A surface that mixes acidic side chains with greasy ones poses an awkward chemical problem: a binder has to cover the nonpolar parts without stranding charged or polar groups away from water. The site studied here, on a zinicin-like metallopeptidase from Peptococcus, presented such a mixture across helices, strands and loops. The binder was a 112-residue nanobody, numbered sequentially rather than by an antibody scheme, with three binding loops, CDR1 to CDR3. Nothing was measured at the bench: all structures were predicted, and each effect was judged from a computed score for the interface.

Target sequence: MAFPDIDEVQEMLEAACEEIPAAFYDELNLGIHLEPQVYLHPEGHGDLYILGQYSVSMIGSQISIYYGSFARVFAHADRAQVAREVRDTLLHEFRHHMEHRAGERDLEIEDELEMAAYHHEYAKRIGD

Starting nanobody, the initial lead: EVQLVESGGGLVQAGGSLRLSCVASGITYLYGERAWYRQPPGNERDWVATISGFKTKYADSVKGRFTVSRDNAKNTLYLQMNSLEPEDTATYYCWDLPRQIWGQGTLVTVSS

Structure prediction before any mutation:
């Protein structure tokens, strides 16, 4: 049986996306991309593939799933295994998204505390 | 290059329905933020609806009458417009929020 084509893998990806709670999509404004190319790990020796990636930029956050990498790594897997690996990769990248959101929240709280301390010290100076 | 192309506009009687389409090309992405805007003749563009992930939001003026949906296989965003009123007359635009890309627009005219 030939490896599933990109449209078939997109169907697997969409099915996995429907399992993700709606709230997890908050702040994932660039969405989820199914990329046709192979993505080799820069520290590998031509044999280490990147299946998925979570990225943050000035315009937002996105998840990328690399079809070409799946085709290389899972060339001989059956369809059920490919679907499971697509799902597992997507969940891994959503974990990064959730961790990023949690880290940004912590930084917002720290900023609020720093501003409160600033106002406190400024009020003391004004009283002199 | 990412492009958005709207279609489905036309002339419709008050109380009628239309479905607008916005096809994206040059990129394939799922569940990103996209929106519908409209520009009434001689006025500024007004926000109509936004979809991001599985969540949708609507302007109060269209809530209950308009529905946004998507078809990922066709890379298409839809706006189903029901119970149309003359005040809905406008050029309707598709908008990719994070990339700040507009479509060309499709004209909707609602006659009484």
């Amino acid at each position: 049986m030939a490896f599933p084509d990109i449209d078939e893998v997109q169907e697997m990806l969409e099915a996995a996306c429907e399992e993700i709670p709606a709230a997890f999509y908050d702040e994932l404004n660039l969405g989820i991309h199914l990329e046709p190319q192979v993505y080799l790990h820069p520290e590998g020796h031509g044999d280490l593939y990147i299946l998925g990636q979570y990225s943050v930029s000035m315009i937002g956050s996105q998840i990328s799933i690399y079809y070409g990498s799946f085709a290389r790594v899972f060339a001989h897997a059956d369809r059920a295994q490919v679907a499971r690996e697509v799902r597992d990769t997507l969940l891994h990248e959503f974990r990064h998204h959730m961790e990023h959101r949690a880290g940004e929240r912590d930084l917002e709280i720290e900023d609020e505390l720093e501003m409160a301390a600033y106002h406190h010290e400024y009020a003391k100076r004004i009283g002199d | 290059e990412v492009q958005l192309v709207e279609s489905g506009g036309g002339l419709v009687q008050a109380g009628g329905s239309l479905r607008l389409s916005c096809v994206a090309s040059g990129i394939t992405y799922l569940y990103g933020e996209r929106a519908w805007y409209r520009q009434p003749p001689g006025n500024e563009r007004d926000w109509v609806a936004t979809i991001s992930g599985f969540k949708t939001k609507y302007a109060d003026s269209v809530k209950g009458r308009f529905t946004v949906s998507r078809d990922n296989a066709k890379n298409t965003l839809y706006l189903q417009m029901n119970s149309l009123e003359p005040e809905d007359t406008a050029t309707y635009y598709c908008w990719d929020l994070p990339r700040q890309i507009w479509g060309q627009g499709t004209l909707v005219t609602v006659s009484s």

The first step combined p.Tyr29Glu in CDR1 with p.Arg99Phe in CDR3. The tyrosine had rested against target His33, while the arginine only grazed target Leu30 and His33. The pair was predicted to destabilize the complex severely, and no reliable binding geometry emerged. Losing the ring beside the histidine may have mattered, but the two replacements could not be separated.

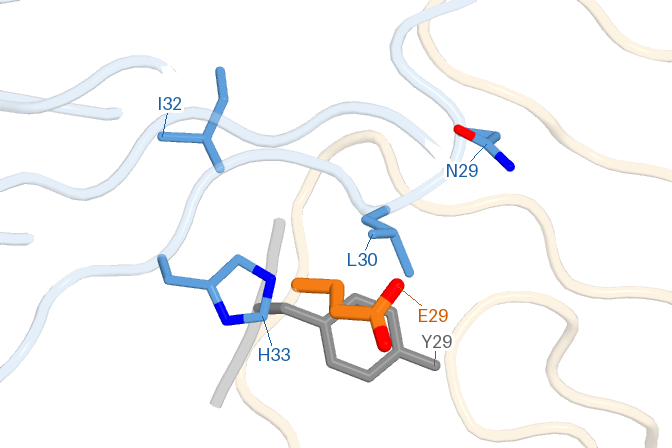
Replacement p.Tyr29Glu, overlaid on the earlier pose near target Asn29, Leu30, Ile32 and His33, with the old side chain gray, the new one orange and target residues blue. In every panel, a dashed line is a polar contact in that particular model; the description keeps to bonds found in a majority of the models.

Next came p.Pro98Ala in CDR3, where proline lay against Asn29 and Leu30 of a target loop. This was a large predicted gain, and the variant became the current lead. Alanine kept only the leucine contact, but the interface shifted around it. Binder Leu97 reached target Asn29, binder Leu30 reached target Glu14, and binder Phe54 traded target Cys17 and Glu18 for Ala22, while binder Ile27 left target His33. Removing the rigid ring perhaps let the loops settle differently.

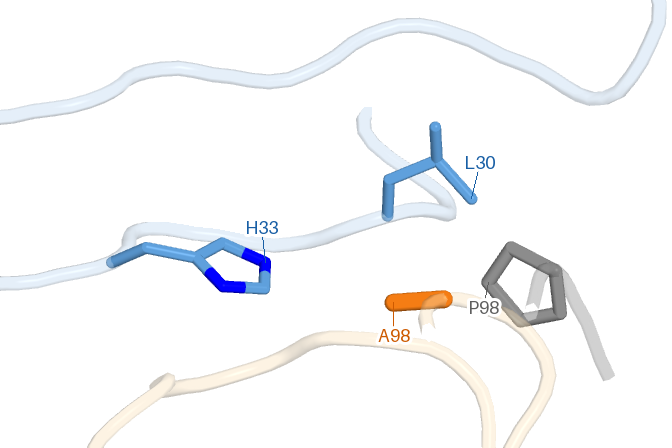
Replacement p.Pro98Ala near target Leu30 and His33, with the old binder overlaid on the new pose.

Two CDR1 replacements followed, p.Tyr31Phe and p.Glu33Ser. The tyrosine sat against target Cys17 and Tyr25; the glutamate touched target Asn29 and shared a backbone hydrogen bond with it. The variant underperformed the current lead in silico. All those contacts survived, and serine even added a hydrogen bond to the asparagine's backbone, so the contacts did not explain the loss.

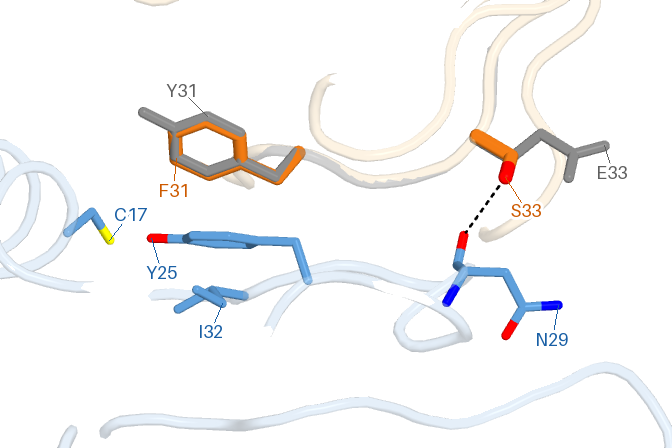
Replacements p.Tyr31Phe and p.Glu33Ser with target Cys17, Tyr25, Asn29 and Ile32.

In CDR2, p.Ser52Tyr enlarged a residue that had only brushed target Asn29. It was predicted to diminish binding. The new ring leaned on that asparagine, but binder Glu33 no longer did, suggesting that the tyrosine had displaced an existing contact.

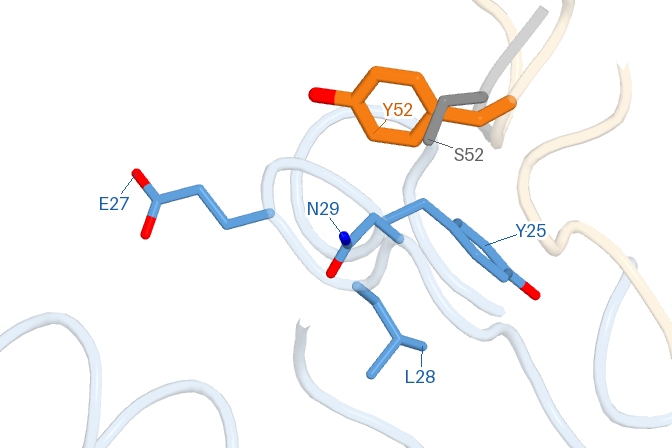
Replacement p.Ser52Tyr with target Tyr25, Glu27, Leu28 and Asn29.

The step p.Leu30Tyr altered a CDR1 residue whose side chain met target Glu14 and whose backbone hydrogen-bonded to target Ile32. By the score it was level with the current lead, which was retained. Tyrosine kept the backbone bond and both touched and hydrogen-bonded to target Gln10 and Glu14; binder Thr28 also gained a backbone bond to target Leu34. Polar groups pay to leave water, which may be why the extra bonds brought no net benefit.

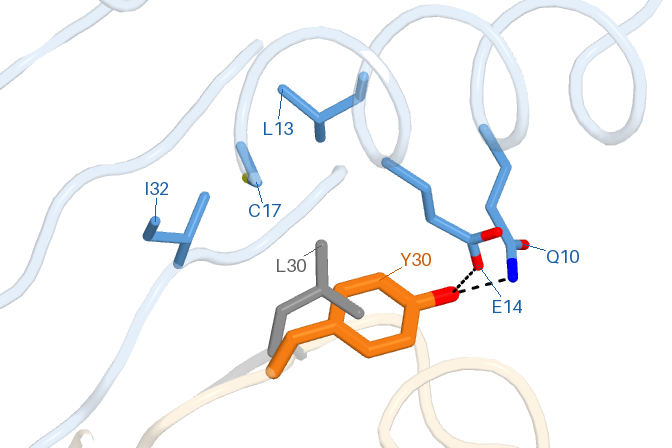
Replacement p.Leu30Tyr with target Gln10, Leu13, Glu14, Cys17 and Ile32.

Then p.Tyr31Ile was paired with p.Ser52Tyr, replacing the ring against target Cys17 and Tyr25 and the serine at the fringe of target Asn29. A large predicted loss resulted, with no dependable pose. Since p.Ser52Tyr alone had cost less, isoleucine probably added to the damage, its short, branched shape being a poor substitute for a flat ring.

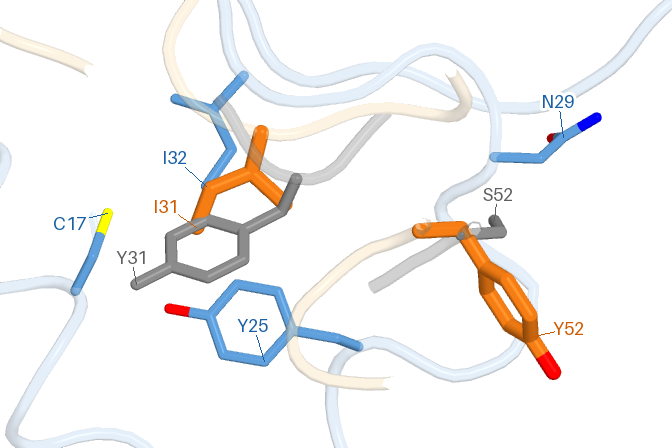
Replacements p.Tyr31Ile and p.Ser52Tyr with target Cys17, Tyr25, Asn29 and Ile32.

With p.Glu33Leu, the charge was removed from the binder residue that lay against target Asn29 and bonded to its backbone. Predicted binding was essentially unchanged, and the current lead stayed. Leucine preserved both interactions, although binder Gln100 lost touch with target Ile59. The position appeared to work largely through its main chain.

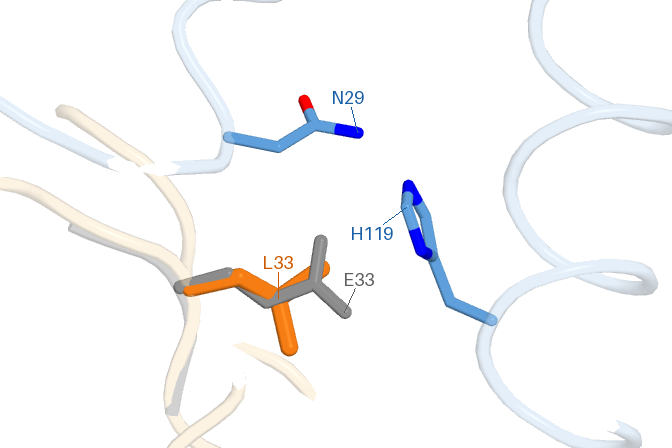
Replacement p.Glu33Leu near target Asn29 and His119, with the old binder overlaid on the new pose.

The following step reversed that charge with p.Glu33Arg and added p.Phe54His in CDR2. Glutamate had engaged target Asn29, and phenylalanine had covered target Ala22 and Tyr25. The pair performed on a par with the current lead in silico and was not adopted. Both new residues kept their predecessors' contacts, including the backbone bond, so position 33 seemed indifferent to charge and position 54 able to take a smaller, more polar ring.

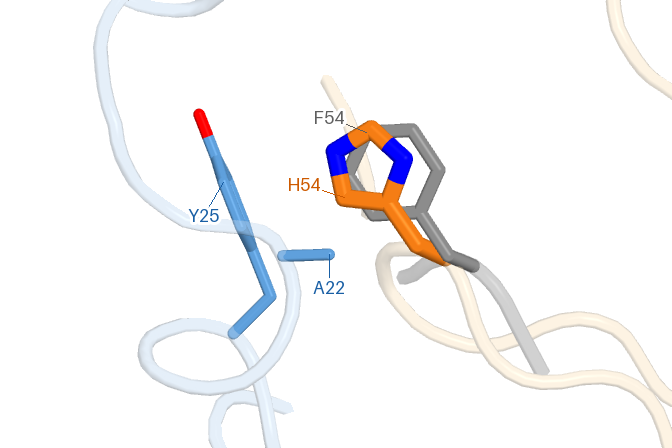
Replacement p.Phe54His with target Ala22 and Tyr25.

Also in CDR2, p.Gly53Glu put a side chain on a glycine that had made only glancing contact with target Tyr25. This was predicted to destabilize the complex greatly, and the model could not place the binder with confidence. Crowding, a strained turn or an acid brought near an already acidic surface were all possible causes.

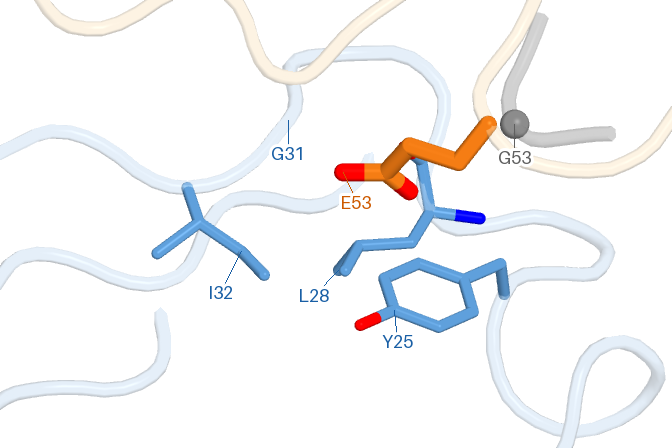
Replacement p.Gly53Glu, overlaid on the earlier pose near target Tyr25, Leu28, Gly31 and Ile32.

The CDR1 tyrosine that rested on target Cys17 and Tyr25 was next changed alone, by p.Tyr31Arg. The variant was inferior by the score. Arginine stayed against target Tyr25 and formed a salt bridge with target Glu18, but gave up the cysteine. An ion pair apparently could not make up for the ring's fit over this nonpolar patch.

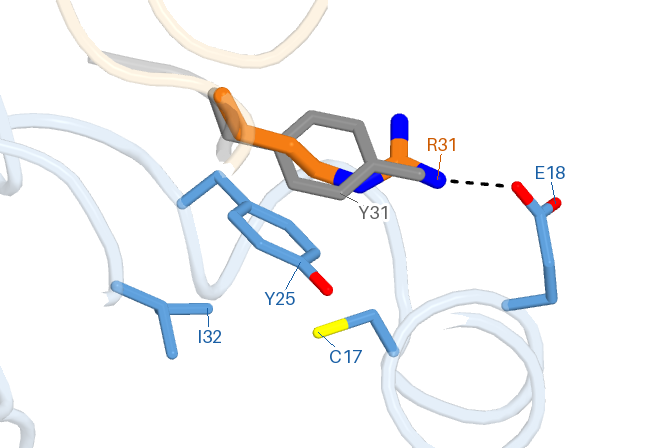
Replacement p.Tyr31Arg with target Cys17, Glu18, Tyr25 and Ile32.

Another step joined p.Tyr31Leu to p.Lys55Tyr. Besides the ring on target Cys17 and Tyr25, it replaced a CDR2 lysine that lay along target Asp26 and formed a salt bridge with it. The variant underperformed badly in silico and yielded no trustworthy pose. An aromatic contact and an ion pair had gone at once, and either could have been responsible.

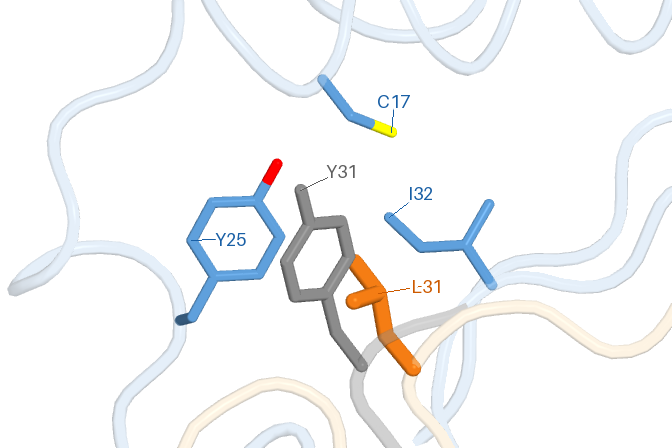
Replacement p.Tyr31Leu with target Cys17, Tyr25 and Ile32.

In the next step, p.Gly32Ala in CDR1 accompanied p.Phe54His. The glycine had skimmed the target loop from Leu28 to Gly31, and the phenylalanine had lain on target Ala22 and Tyr25. Together they were predicted to boost binding, and both entered the current lead. Histidine held the same partners, while the new methyl group met target Leu30. Filling a small gap there was a plausible explanation, as the histidine had brought no gain alongside p.Glu33Arg, but alanine was not tested alone.

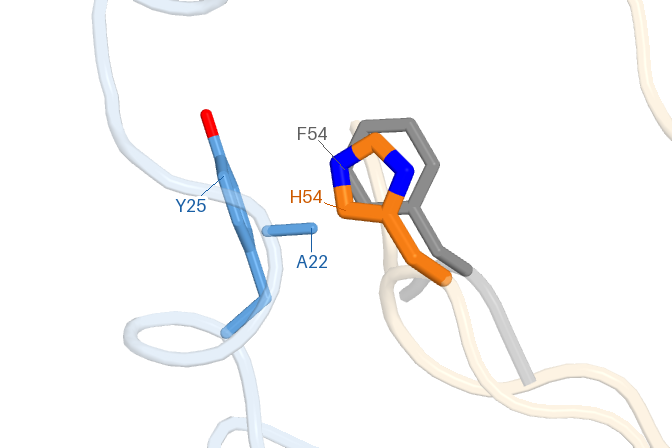
Replacement p.Phe54His with target Ala22 and Tyr25.

The replacements p.Leu30Lys and p.Lys55Gly came next. The leucine had touched target Glu14 and bonded to the backbone of target Ile32; the lysine had paired with target Asp26. The result was far inferior by the score. The new lysine lay against target Cys17 and formed a salt bridge with Glu18, but the backbone bond was gone. Glycine made no lasting contact, and binder Glu33 stopped leaning on target Asn29. One new ion pair seemingly could not repay losses spread over both loops.

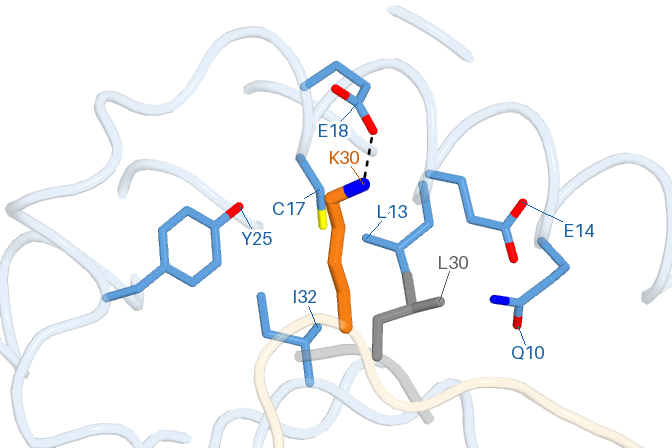
Replacement p.Leu30Lys with target Gln10, Leu13, Glu14, Cys17, Glu18, Tyr25 and Ile32.

Adjacent CDR1 residues were then exchanged through p.Leu30Phe and p.Tyr31Pro. The leucine had engaged target Glu14 and Ile32, the tyrosine target Cys17 and Tyr25. Binding was predicted to diminish sharply. Phenylalanine kept the backbone bond and moved onto the cysteine, proline touched only target Tyr25, and binder His54 lost that same tyrosine. Because a ring had been tolerated at position 30, proline was the likelier culprit, though this was not isolated.

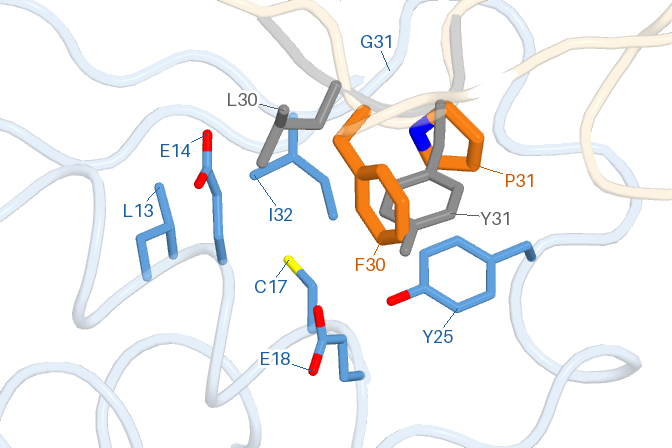
Replacements p.Leu30Phe and p.Tyr31Pro with target Leu13, Glu14, Cys17, Glu18, Tyr25, Gly31 and Ile32.

The step p.Ala32Val enlarged the CDR1 side chain that met target Leu30. It produced neither a predicted gain nor a loss, so alanine remained. Valine touched the same leucine and found no new partner, suggesting that a methyl group already did what was useful there.

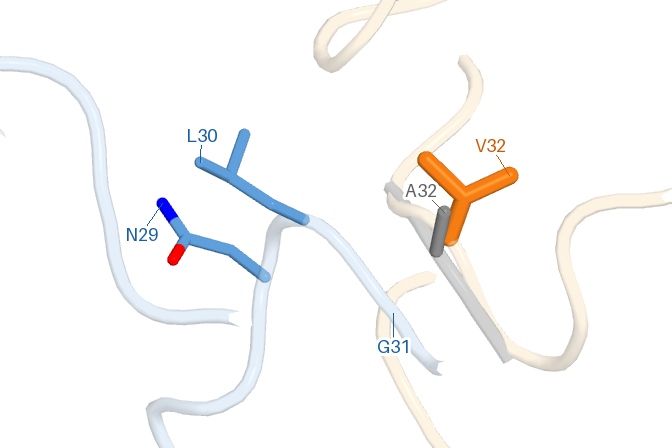
Replacement p.Ala32Val with target Asn29, Leu30 and Gly31.

Then p.Lys57Glu in CDR2 was combined with p.Ala98Pro in CDR3. The lysine had no persistent target contact, and the alanine by now only grazed target Leu30. This variant outperformed the current lead in silico and took its place. The restored proline sat against the leucine, while glutamate made no steady contact. Removing this proline had earlier helped greatly, so its value may have depended on the replacements since made at positions 32 and 54, or the glutamate may have acted indirectly. The contacts could not settle which.

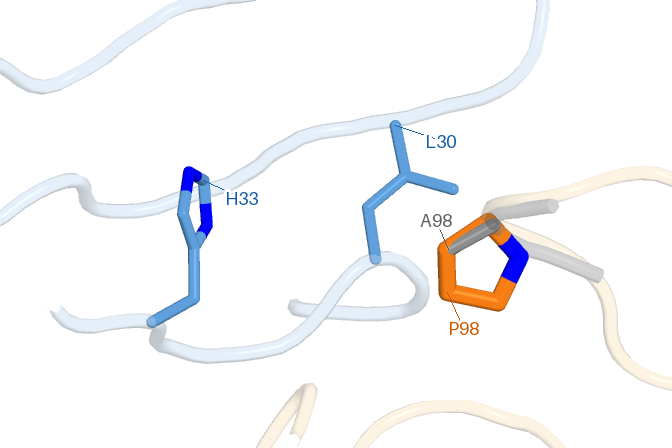
Replacement p.Ala98Pro with target Leu30 and His33.

A further step made p.Gly53Tyr in CDR2 and p.Leu97Ala in CDR3. The glycine had been just within reach of target Tyr25, and the leucine had covered target Asn29 and Leu30. The outcome was a predicted loss. The new tyrosine met target Ala22 and Tyr25, but binder His54 lost the latter and binder Lys55 no longer lay along target Asp26. Alanine only brushed target Asn29, Leu30 and Ile59. Crowding in CDR2 and thinner coverage by CDR3 could both have contributed.

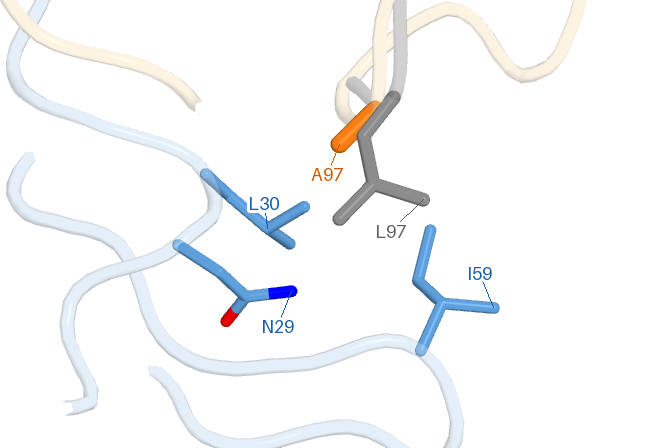
Replacement p.Leu97Ala with target Asn29, Leu30 and Ile59.

The replacements p.Ala32Gly and p.His54Phe returned two positions to their starting residues. Alanine had contacted target Leu30, and histidine target Ala22 and Tyr25. The pair was predicted to destabilize the complex strongly. Phenylalanine kept both partners, but glycine merely skimmed the target loop, binder Leu97 lost target Asn29 and Leu30, and binder Gln100 lost target Ile59. This fitted the idea that the methyl group helped seat CDR3, although once more the two positions had changed together.

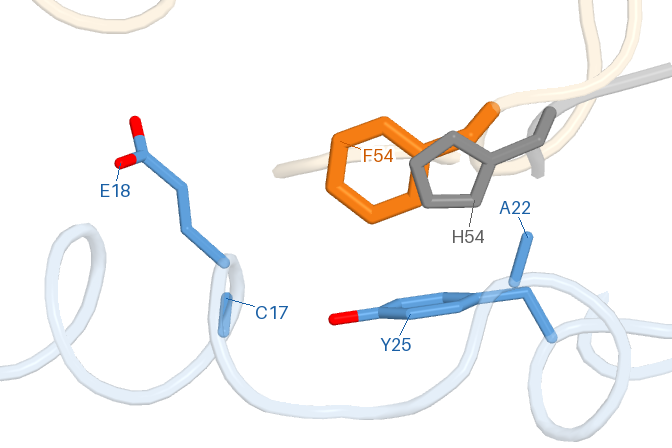
Replacement p.His54Phe with target Cys17, Glu18, Ala22 and Tyr25.

The best design overall was therefore the current lead, carrying p.Gly32Ala, p.Phe54His and p.Lys57Glu, with position 98 back at proline. It was far superior to the starting nanobody by the score, and its interface was predicted with confidence.

Final sequence: EVQLVESGGGLVQAGGSLRLSCVASGITYLYAERAWYRQPPGNERDWVATISGHKTEYADSVKGRFTVSRDNAKNTLYLQMNSLEPEDTATYYCWDLPRQIWGQGTLVTVSS

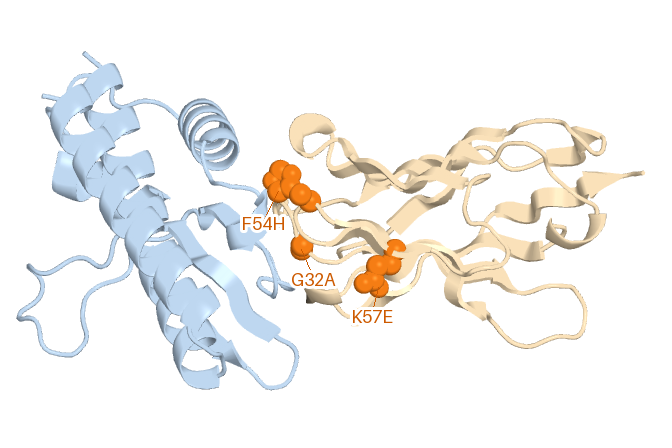
The whole final complex, with the target pale blue, the binder pale orange and the side chains that differ from the start shown as orange spheres.

Taken together, the predictions favored a CDR1 held by two backbone hydrogen bonds, from binder position 30 to target Ile32 and from binder position 33 to target Asn29. Leucine or tyrosine served at 30, and acidic, basic or nonpolar side chains were tolerated at 33. Tyrosine was preferred at binder position 31, over target Cys17 and Tyr25, since every variant lacking it fared worse, though most also carried a second replacement. Around target Leu30, the favored arrangement was alanine or valine at binder position 32, supported by binder Leu97 and, depending on context, proline or alanine at 98. The best design also kept binder Ile27 and Tyr29 against target His33, a histidine ring at 54 against target Ala22 and Tyr25, and binder Lys55 paired with target Asp26. The changes to avoid, according to the predictions, were bulk at binder positions 52 and 53 and salt bridges to target Glu18 bought at the expense of existing nonpolar contacts or backbone bonds.